Mutating an antibody Fv against a bacterial 4a-hydroxytetrahydrobiopterin dehydratase

The surface covered by this antibody Fv was a patch of beta strands and adjoining loops on a bacterial 4a-hydroxytetrahydrobiopterin dehydratase, where hydrophobic side chains lay among charged ones. Every structure and outcome described here was computed, and none rests on a binding measurement.

Target sequence: MWAEDNGKLKKTFEFKDFQEAFGFMTRIAFIAEAHNHHPNWSNVYNKVFIELTTHDAGNTVTEKDRKLAQAIDNI

Starting Fv, numbered sequentially along each chain: VH: EVQLVQSGAEVKKPGSSVKVSCKASGGSFRDADVSWVRQAPGQGLEWMGGILPIFDATNYAQKFQGRVTITADESTSTAYMELSSLRSEDTAVYYCARDPRTDDNESYSWGQGTLVTVSS VL: NFMLTQPHSVSESPGKTVTISCTRSSGNIGKHNVYWYQQRPGSAPTTVIYRDDKRLSGVPDRFSGSIDSSSNSASLTISGLKTEDEADYYCQSYDGDLAEEVFGGGTKLTVL

A model of the two together, with the target as the first chain:
Amino acid sequence: MWAEDNGKLKKTFEFKDFQEAFGFMTRIAFIAEAHNHHPNWSNVYNKVFIELTTHDAGNTVTEKDRKLAQAIDNI
Amino acid sequence: EVQLVQSGAEVKKPGSSVKVSCKASGGSFRDADVSWVRQAPGQGLEWMGGILPIFDATNYAQKFQGRVTITADESTSTAYMELSSLRSEDTAVYYCARDPRTDDNESYSWGQGTLVTVSS
Amino acid sequence: NFMLTQPHSVSESPGKTVTISCTRSSGNIGKHNVYWYQQRPGSAPTTVIYRDDKRLSGVPDRFSGSIDSSSNSASLTISGLKTEDEADYYCQSYDGDLAEEVFGGGTKLTVL
């Protein structure tokens, strides 16, 4: 369900409440650091917006983005 | 309390487009979702799509993908829904609805509805 | 993706209690918030219940929402029925796979 748009993978996640959303983001933080690849993301209450792109590849979607996206989906 | 005021009723011919507006007042616009929901005569509520203005993040129901465009103008606190390639079965009342921010979960608001009639 | 199934209609006498069910066909009803809306004839919907069981400001305490994980369903219960409660009622939840909002088919409540 990640949408590819303008060189970015984008996905919105909705949770029961802020605690669930923040716990999700915390788990992503550890995964992103292990991948050495980090999201551009925002949160409003129970919703998390995530954008993934690879700056070194001219702001395009690469396998680094796809691997991180898959790891995020498996949380 | 957030109030949503929609544009007036429209009569359209098949094959044309309609653009309905939804102006919000009394609360934050950019960090609340605005959903569009329609109701054909005698039928239930049907979600069409929505937008979260702060991220310009849109989602559309699969049924309407390719025919619906939802936008927001933060400067006027107004959301828009445009439905193209109109058919007679698109005759319905179109509502906007606000999903409140987390710090004010009690302000889930609905617009008054906009009747769109598609007839030859 | 899933459906939210509601009875098409229910009826009951003034002063009695009615429960309107909302059954999720797949996934876990408890994973996402459930909302309930009231729509009187000729009017726009209004929100009655948010986040499963919380009443919106101004909604009488005889309206209550609940979740039953064992039947994978939500319920709207209206006690002390009044004639002004006669309306259509819709439940709503979120489809995490499609990122879509899903409405139940609606229930017409008649107060006899």

In the starting model, heavy-chain L52, F55 and A57 gathered around target F49, and heavy-chain D33 formed a salt bridge with target K47. Light-chain G30, N33 and D52 held target K16, while light-chain Y94 lay against target E14.

The first variant carried light-chain D97N, in CDR-L3, where the aspartate only grazed target M1. It ranked about level with the start, which remained the working design. The asparagine was just as peripheral, suggesting that the charge mattered little.

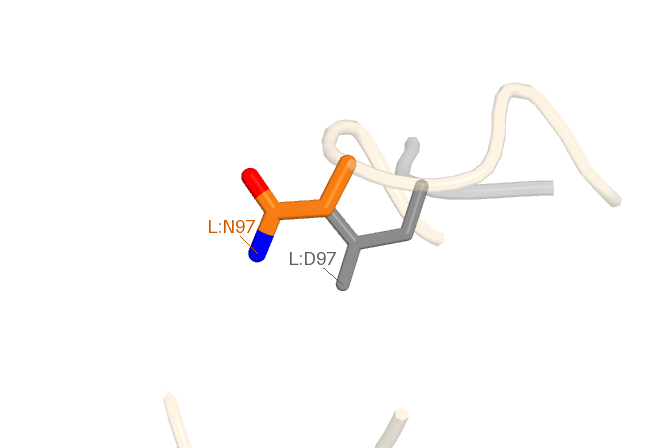
Light-chain D97N, with the old side chain gray and the new one orange; target residues, blue in the close-ups, are too distant to appear here. These views use one predicted model apiece and draw its polar contacts as dashes; the text follows the consensus of the predictions, so the two can differ.

Light-chain D97E lengthened the same aspartate at the fringe of target M1 and kept its charge. This was expected neither to help nor to hurt. Glutamate made no firmer contact, although elsewhere heavy-chain R101 settled against target K47.

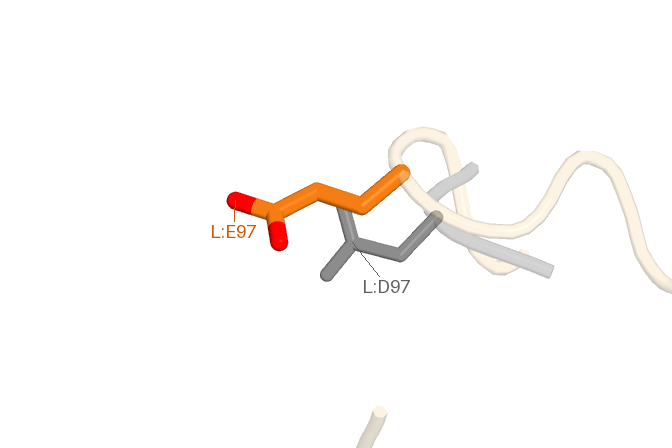
Light-chain D97E, with no target residue near enough to draw.

In CDR-L1, light-chain N33W replaced an asparagine that rested against target K16 and hydrogen-bonded to its backbone. The mutation was predicted to destabilize the complex and was dropped. The tryptophan could not be placed with confidence, but probably a snug polar site could not take so large a ring and keep its hydrogen bond.

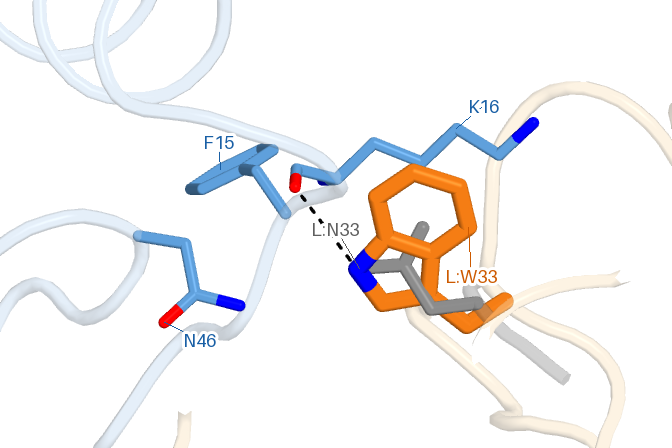
Light-chain N33W beside target F15, K16 and N46.

Heavy-chain N105Y altered a CDR-H3 asparagine that had no consistent contact with the target. The ranking hardly moved. Tyrosine found no lasting partner either, though heavy-chain R101 again leaned on target K47.

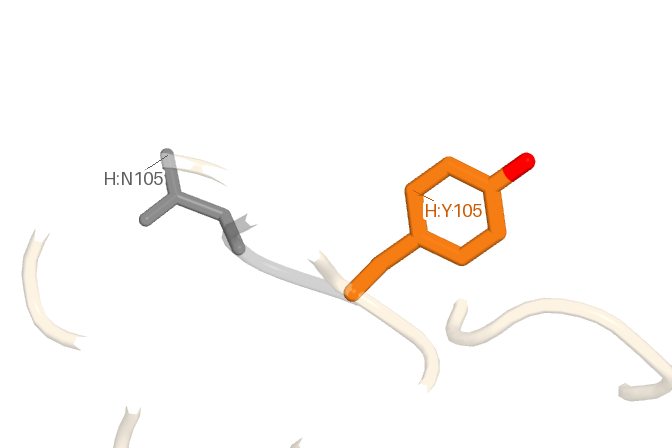
Heavy-chain N105Y, with the old binder superimposed on the new pose and no target residue in range.

In the same loop, heavy-chain T102F replaced a threonine that brushed target Y45. Predicted stability was essentially unchanged. The ring only skimmed target V44 and presumably buried little surface. Heavy-chain R101 met target K47 here too, without evident benefit.

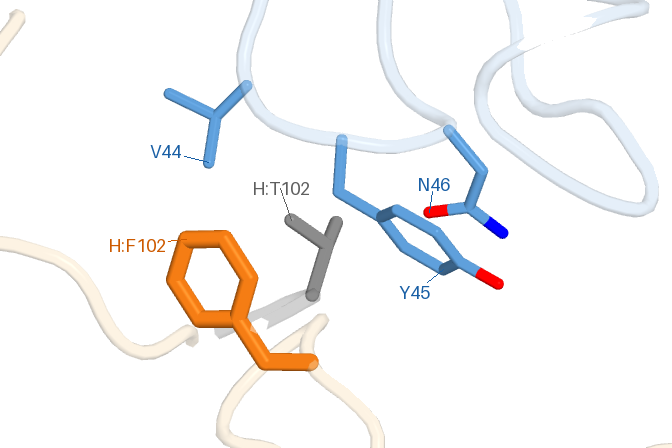
Heavy-chain T102F near target V44, Y45 and N46.

Heavy-chain R101F changed that arginine itself, which had no steady hold on the target in the working design. The variant was expected to be a stronger binder and became the working design. The phenylalanine packed against target V44 and K47. Heavy-chain L52 shifted from target F49 to K47, and heavy-chain D33 came near the like charge of target E14. The likely source of the gain was a nonpolar ring covering the valine and the hydrocarbon stem of the lysine, where arginine had brought a competing positive charge.

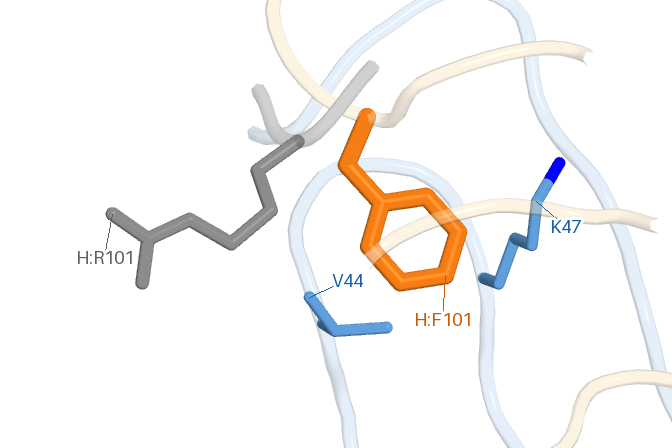
Heavy-chain R101F with target V44 and K47.

Heavy-chain F101H then exchanged the ring lying on target V44 and K47 for an imidazole. It ranked worse, so phenylalanine stayed. Histidine kept the contact with target K47 but lost V44, and heavy-chain L52 also parted from the lysine. A smaller, more polar ring apparently could not span the patch.

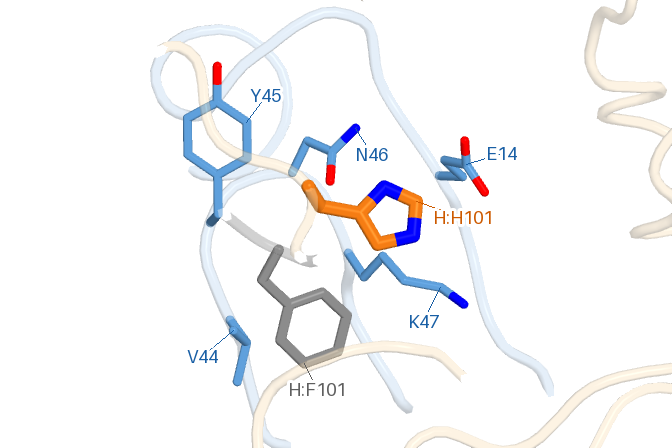
Heavy-chain F101H among target E14, V44, Y45, N46 and K47.

Back in CDR-L3, light-chain A99S added a hydroxyl to an alanine in faint contact with target K11 and T12. This mutation was predicted to stabilize the complex and was carried forward. Serine hydrogen-bonded to the backbone of target T12, while the backbone of light-chain G30 lost its bond to target K16. Satisfying an accessible backbone group on the strand seems to have outweighed that loss.

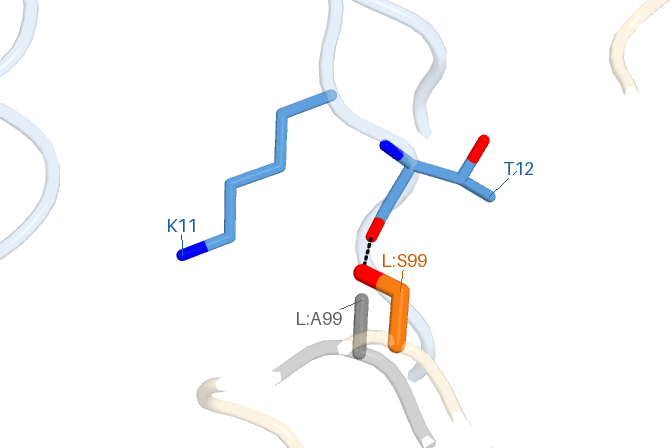
Light-chain A99S next to target K11 and T12.

Light-chain G96Q put a long side chain on a glycine that scarcely reached target K11. The variant ranked better and became the working design. Glutamine hydrogen-bonded to the backbone at target T12 and E14 and lay against F13 between them. An amide can both donate and accept hydrogen bonds, which probably suited it to the exposed backbone of this strand.

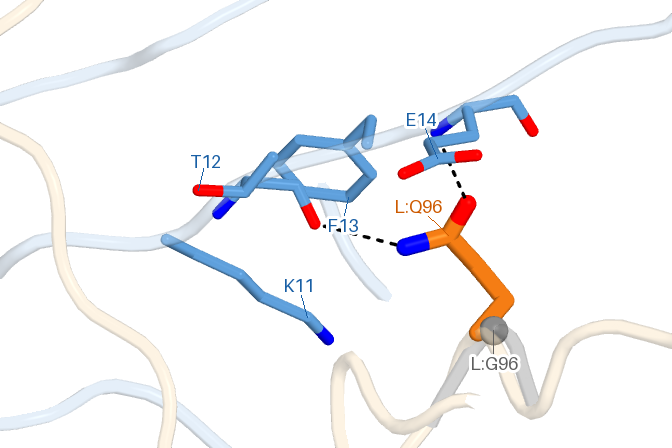
Light-chain G96Q along target K11, T12, F13 and E14.

Light-chain D97N was tried again in this altered loop, where the aspartate now shared a backbone-to-backbone hydrogen bond with target M1. No appreciable change in binding was predicted, and the mutation was not kept. Asparagine preserved that bond and added another to the same target backbone. A bond to an exposed chain end may do little more than replace one to water.

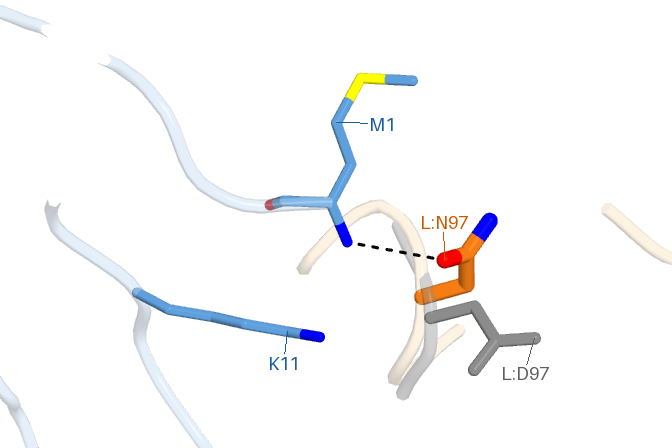
Light-chain D97N with target M1 and K11.

Light-chain D97S shortened the same aspartate beside target M1. It, too, ranked alongside the working design. The bond between the backbones survived, and its independence of the side chain may explain the tolerance.

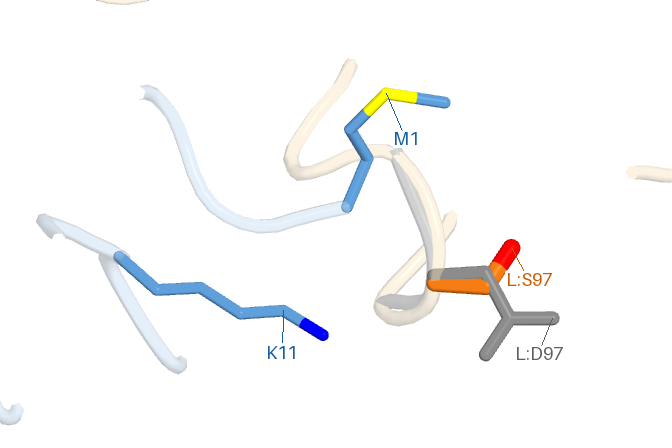
Light-chain D97S with target M1 and K11.

Heavy-chain Y108H replaced a CDR-H3 tyrosine that had no regular partner on the target. The expected effect was negligible. Histidine likewise stayed out of the interface.

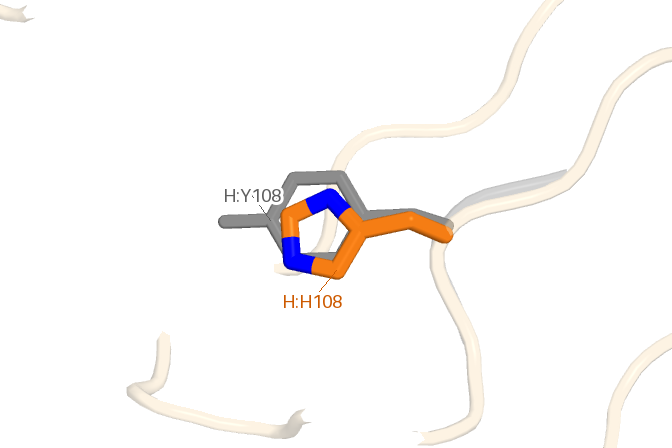
Heavy-chain Y108H, too far from the target for any of its residues to be shown.

Light-chain Y94R put a positive charge in place of a tyrosine that lay on target E14 and by now hydrogen-bonded to the backbone of target T12. The variant was expected to be a weaker binder and was set aside. Yet arginine kept both contacts and added a salt bridge with target E14. Elsewhere, heavy-chain F55 reached target K47, and heavy-chain N59 lost a hydrogen bond to target T12. These contacts do not clearly explain the result; perhaps the rigid ring organized its neighbors better than a flexible side chain could.

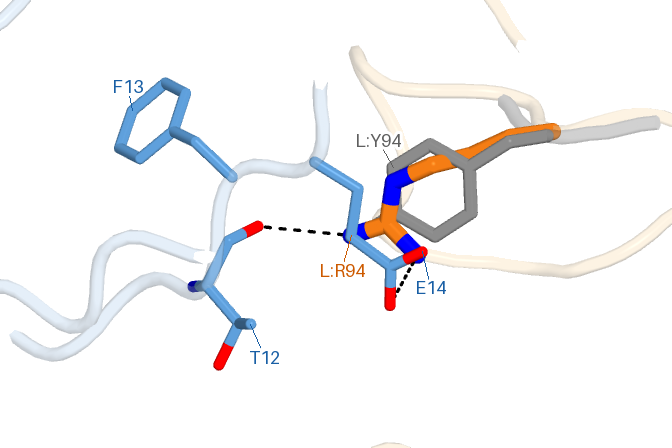
Light-chain Y94R beside target T12, F13 and E14.

In CDR-H2, heavy-chain I54M changed an isoleucine that sat against target V44. The variant ranked much as the working design did, and isoleucine was retained. Methionine made no steady contact, which suggested that this piece of packing contributed little.

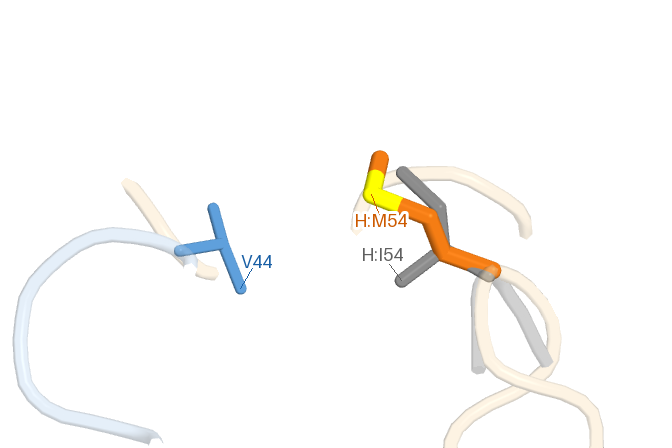
Heavy-chain I54M near target V44.

Heavy-chain D103R reversed the charge of a CDR-H3 residue just within reach of target Y45. The complex was predicted to be about as stable as before. Arginine remained equally marginal, probably leaving its charge in solvent, and a new contact between heavy-chain F55 and target K47 brought no evident advantage.

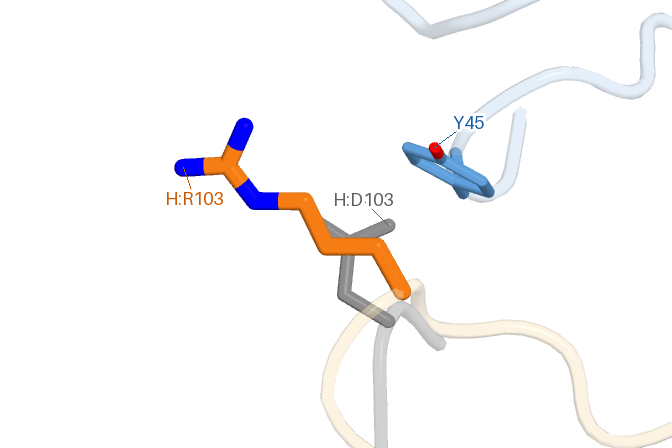
Heavy-chain D103R near target Y45.

Light-chain S99A removed the hydroxyl that bonded to the backbone of target T12. The reversion was expected to hurt, and serine was kept. Alanine made only glancing contact with that threonine, supporting the inference that the hydrogen bond mattered even with light-chain Q96 in place.

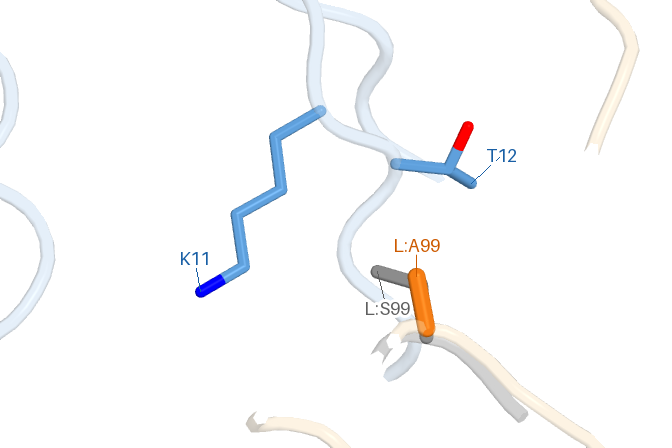
Light-chain S99A next to target K11 and T12.

Heavy-chain F55L replaced a ring that spread across target S42, N43, V44 and F49. It ranked neither better nor worse and was not adopted. Leucine touched the same residues, so hydrophobic bulk appeared sufficient here without aromaticity.

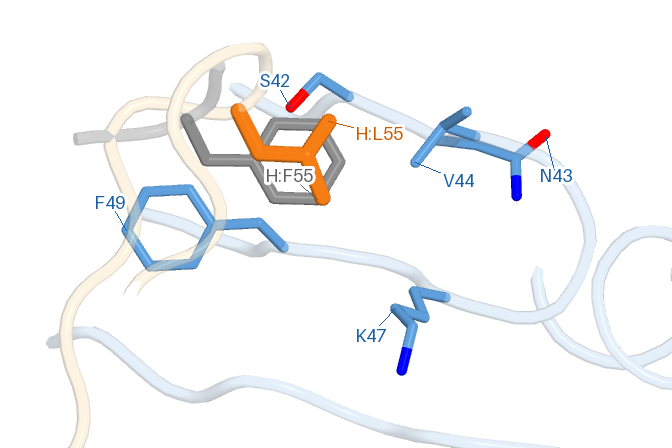
Heavy-chain F55L with target S42, N43, V44, K47 and F49.

Light-chain Y94Q substituted a neutral amide for the tyrosine that contacted target E14 and the backbone of T12. Destabilization of the complex was predicted, and tyrosine stayed. Glutamine still lay on target E14, but both it and light-chain Q96 lacked the hydrogen bond to the target T12 backbone; heavy-chain F55 gained contact with target K47. As with arginine, removing the ring cost a neighbor its bond to target T12, consistent with a role for tyrosine in bracing the site.

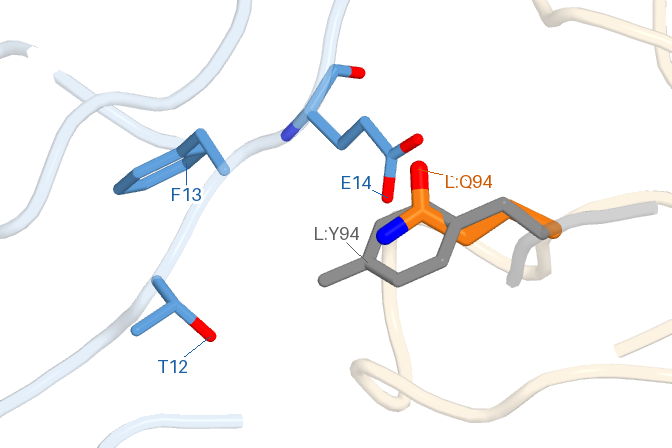
Light-chain Y94Q beside target T12, F13 and E14.

The best design overall combined heavy-chain R101F with light-chain A99S and G96Q. It ranked far better than the start, although its interface was predicted with only moderate confidence.

Final sequence: VH: EVQLVQSGAEVKKPGSSVKVSCKASGGSFRDADVSWVRQAPGQGLEWMGGILPIFDATNYAQKFQGRVTITADESTSTAYMELSSLRSEDTAVYYCARDPFTDDNESYSWGQGTLVTVSS VL: NFMLTQPHSVSESPGKTVTISCTRSSGNIGKHNVYWYQQRPGSAPTTVIYRDDKRLSGVPDRFSGSIDSSSNSASLTISGLKTEDEADYYCQSYDQDLSEEVFGGGTKLTVL

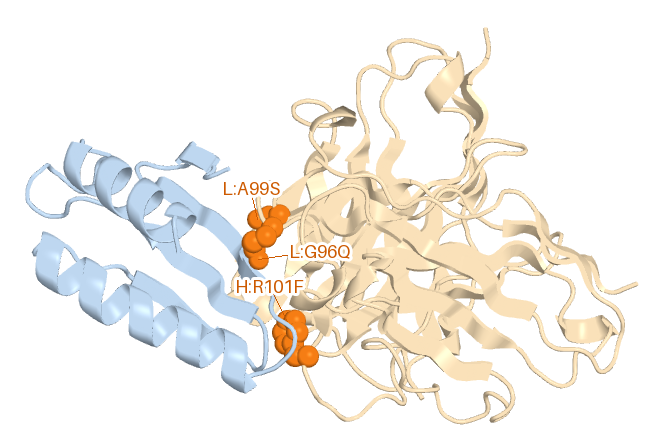
The whole final complex, with the target pale blue, the binder pale orange and the side chains that differ from the start as orange spheres.

Taken together, the predictions favored nonpolar cover for target V44, F49 and the stem of K47. Heavy-chain position 101 did better with phenylalanine than with arginine or histidine, whereas heavy-chain position 55 accepted either phenylalanine or leucine. Along the target backbone from T12 to K16, they favored well-placed hydrogen-bonding side chains: light-chain Q96, S99, Y94 and N33.

The changes they disfavored were a bulky ring at light-chain position 33, loss of the hydroxyl at light-chain position 99, and exchange of light-chain Y94 for a flexible polar residue, even one offering a salt bridge. Little was predicted to come from the side chains tried at light-chain position 97 or heavy-chain positions 54, 102, 103, 105 and 108. The predicted gains came where a loosely engaged position could reach either the hydrophobic patch or the backbone of the target strand.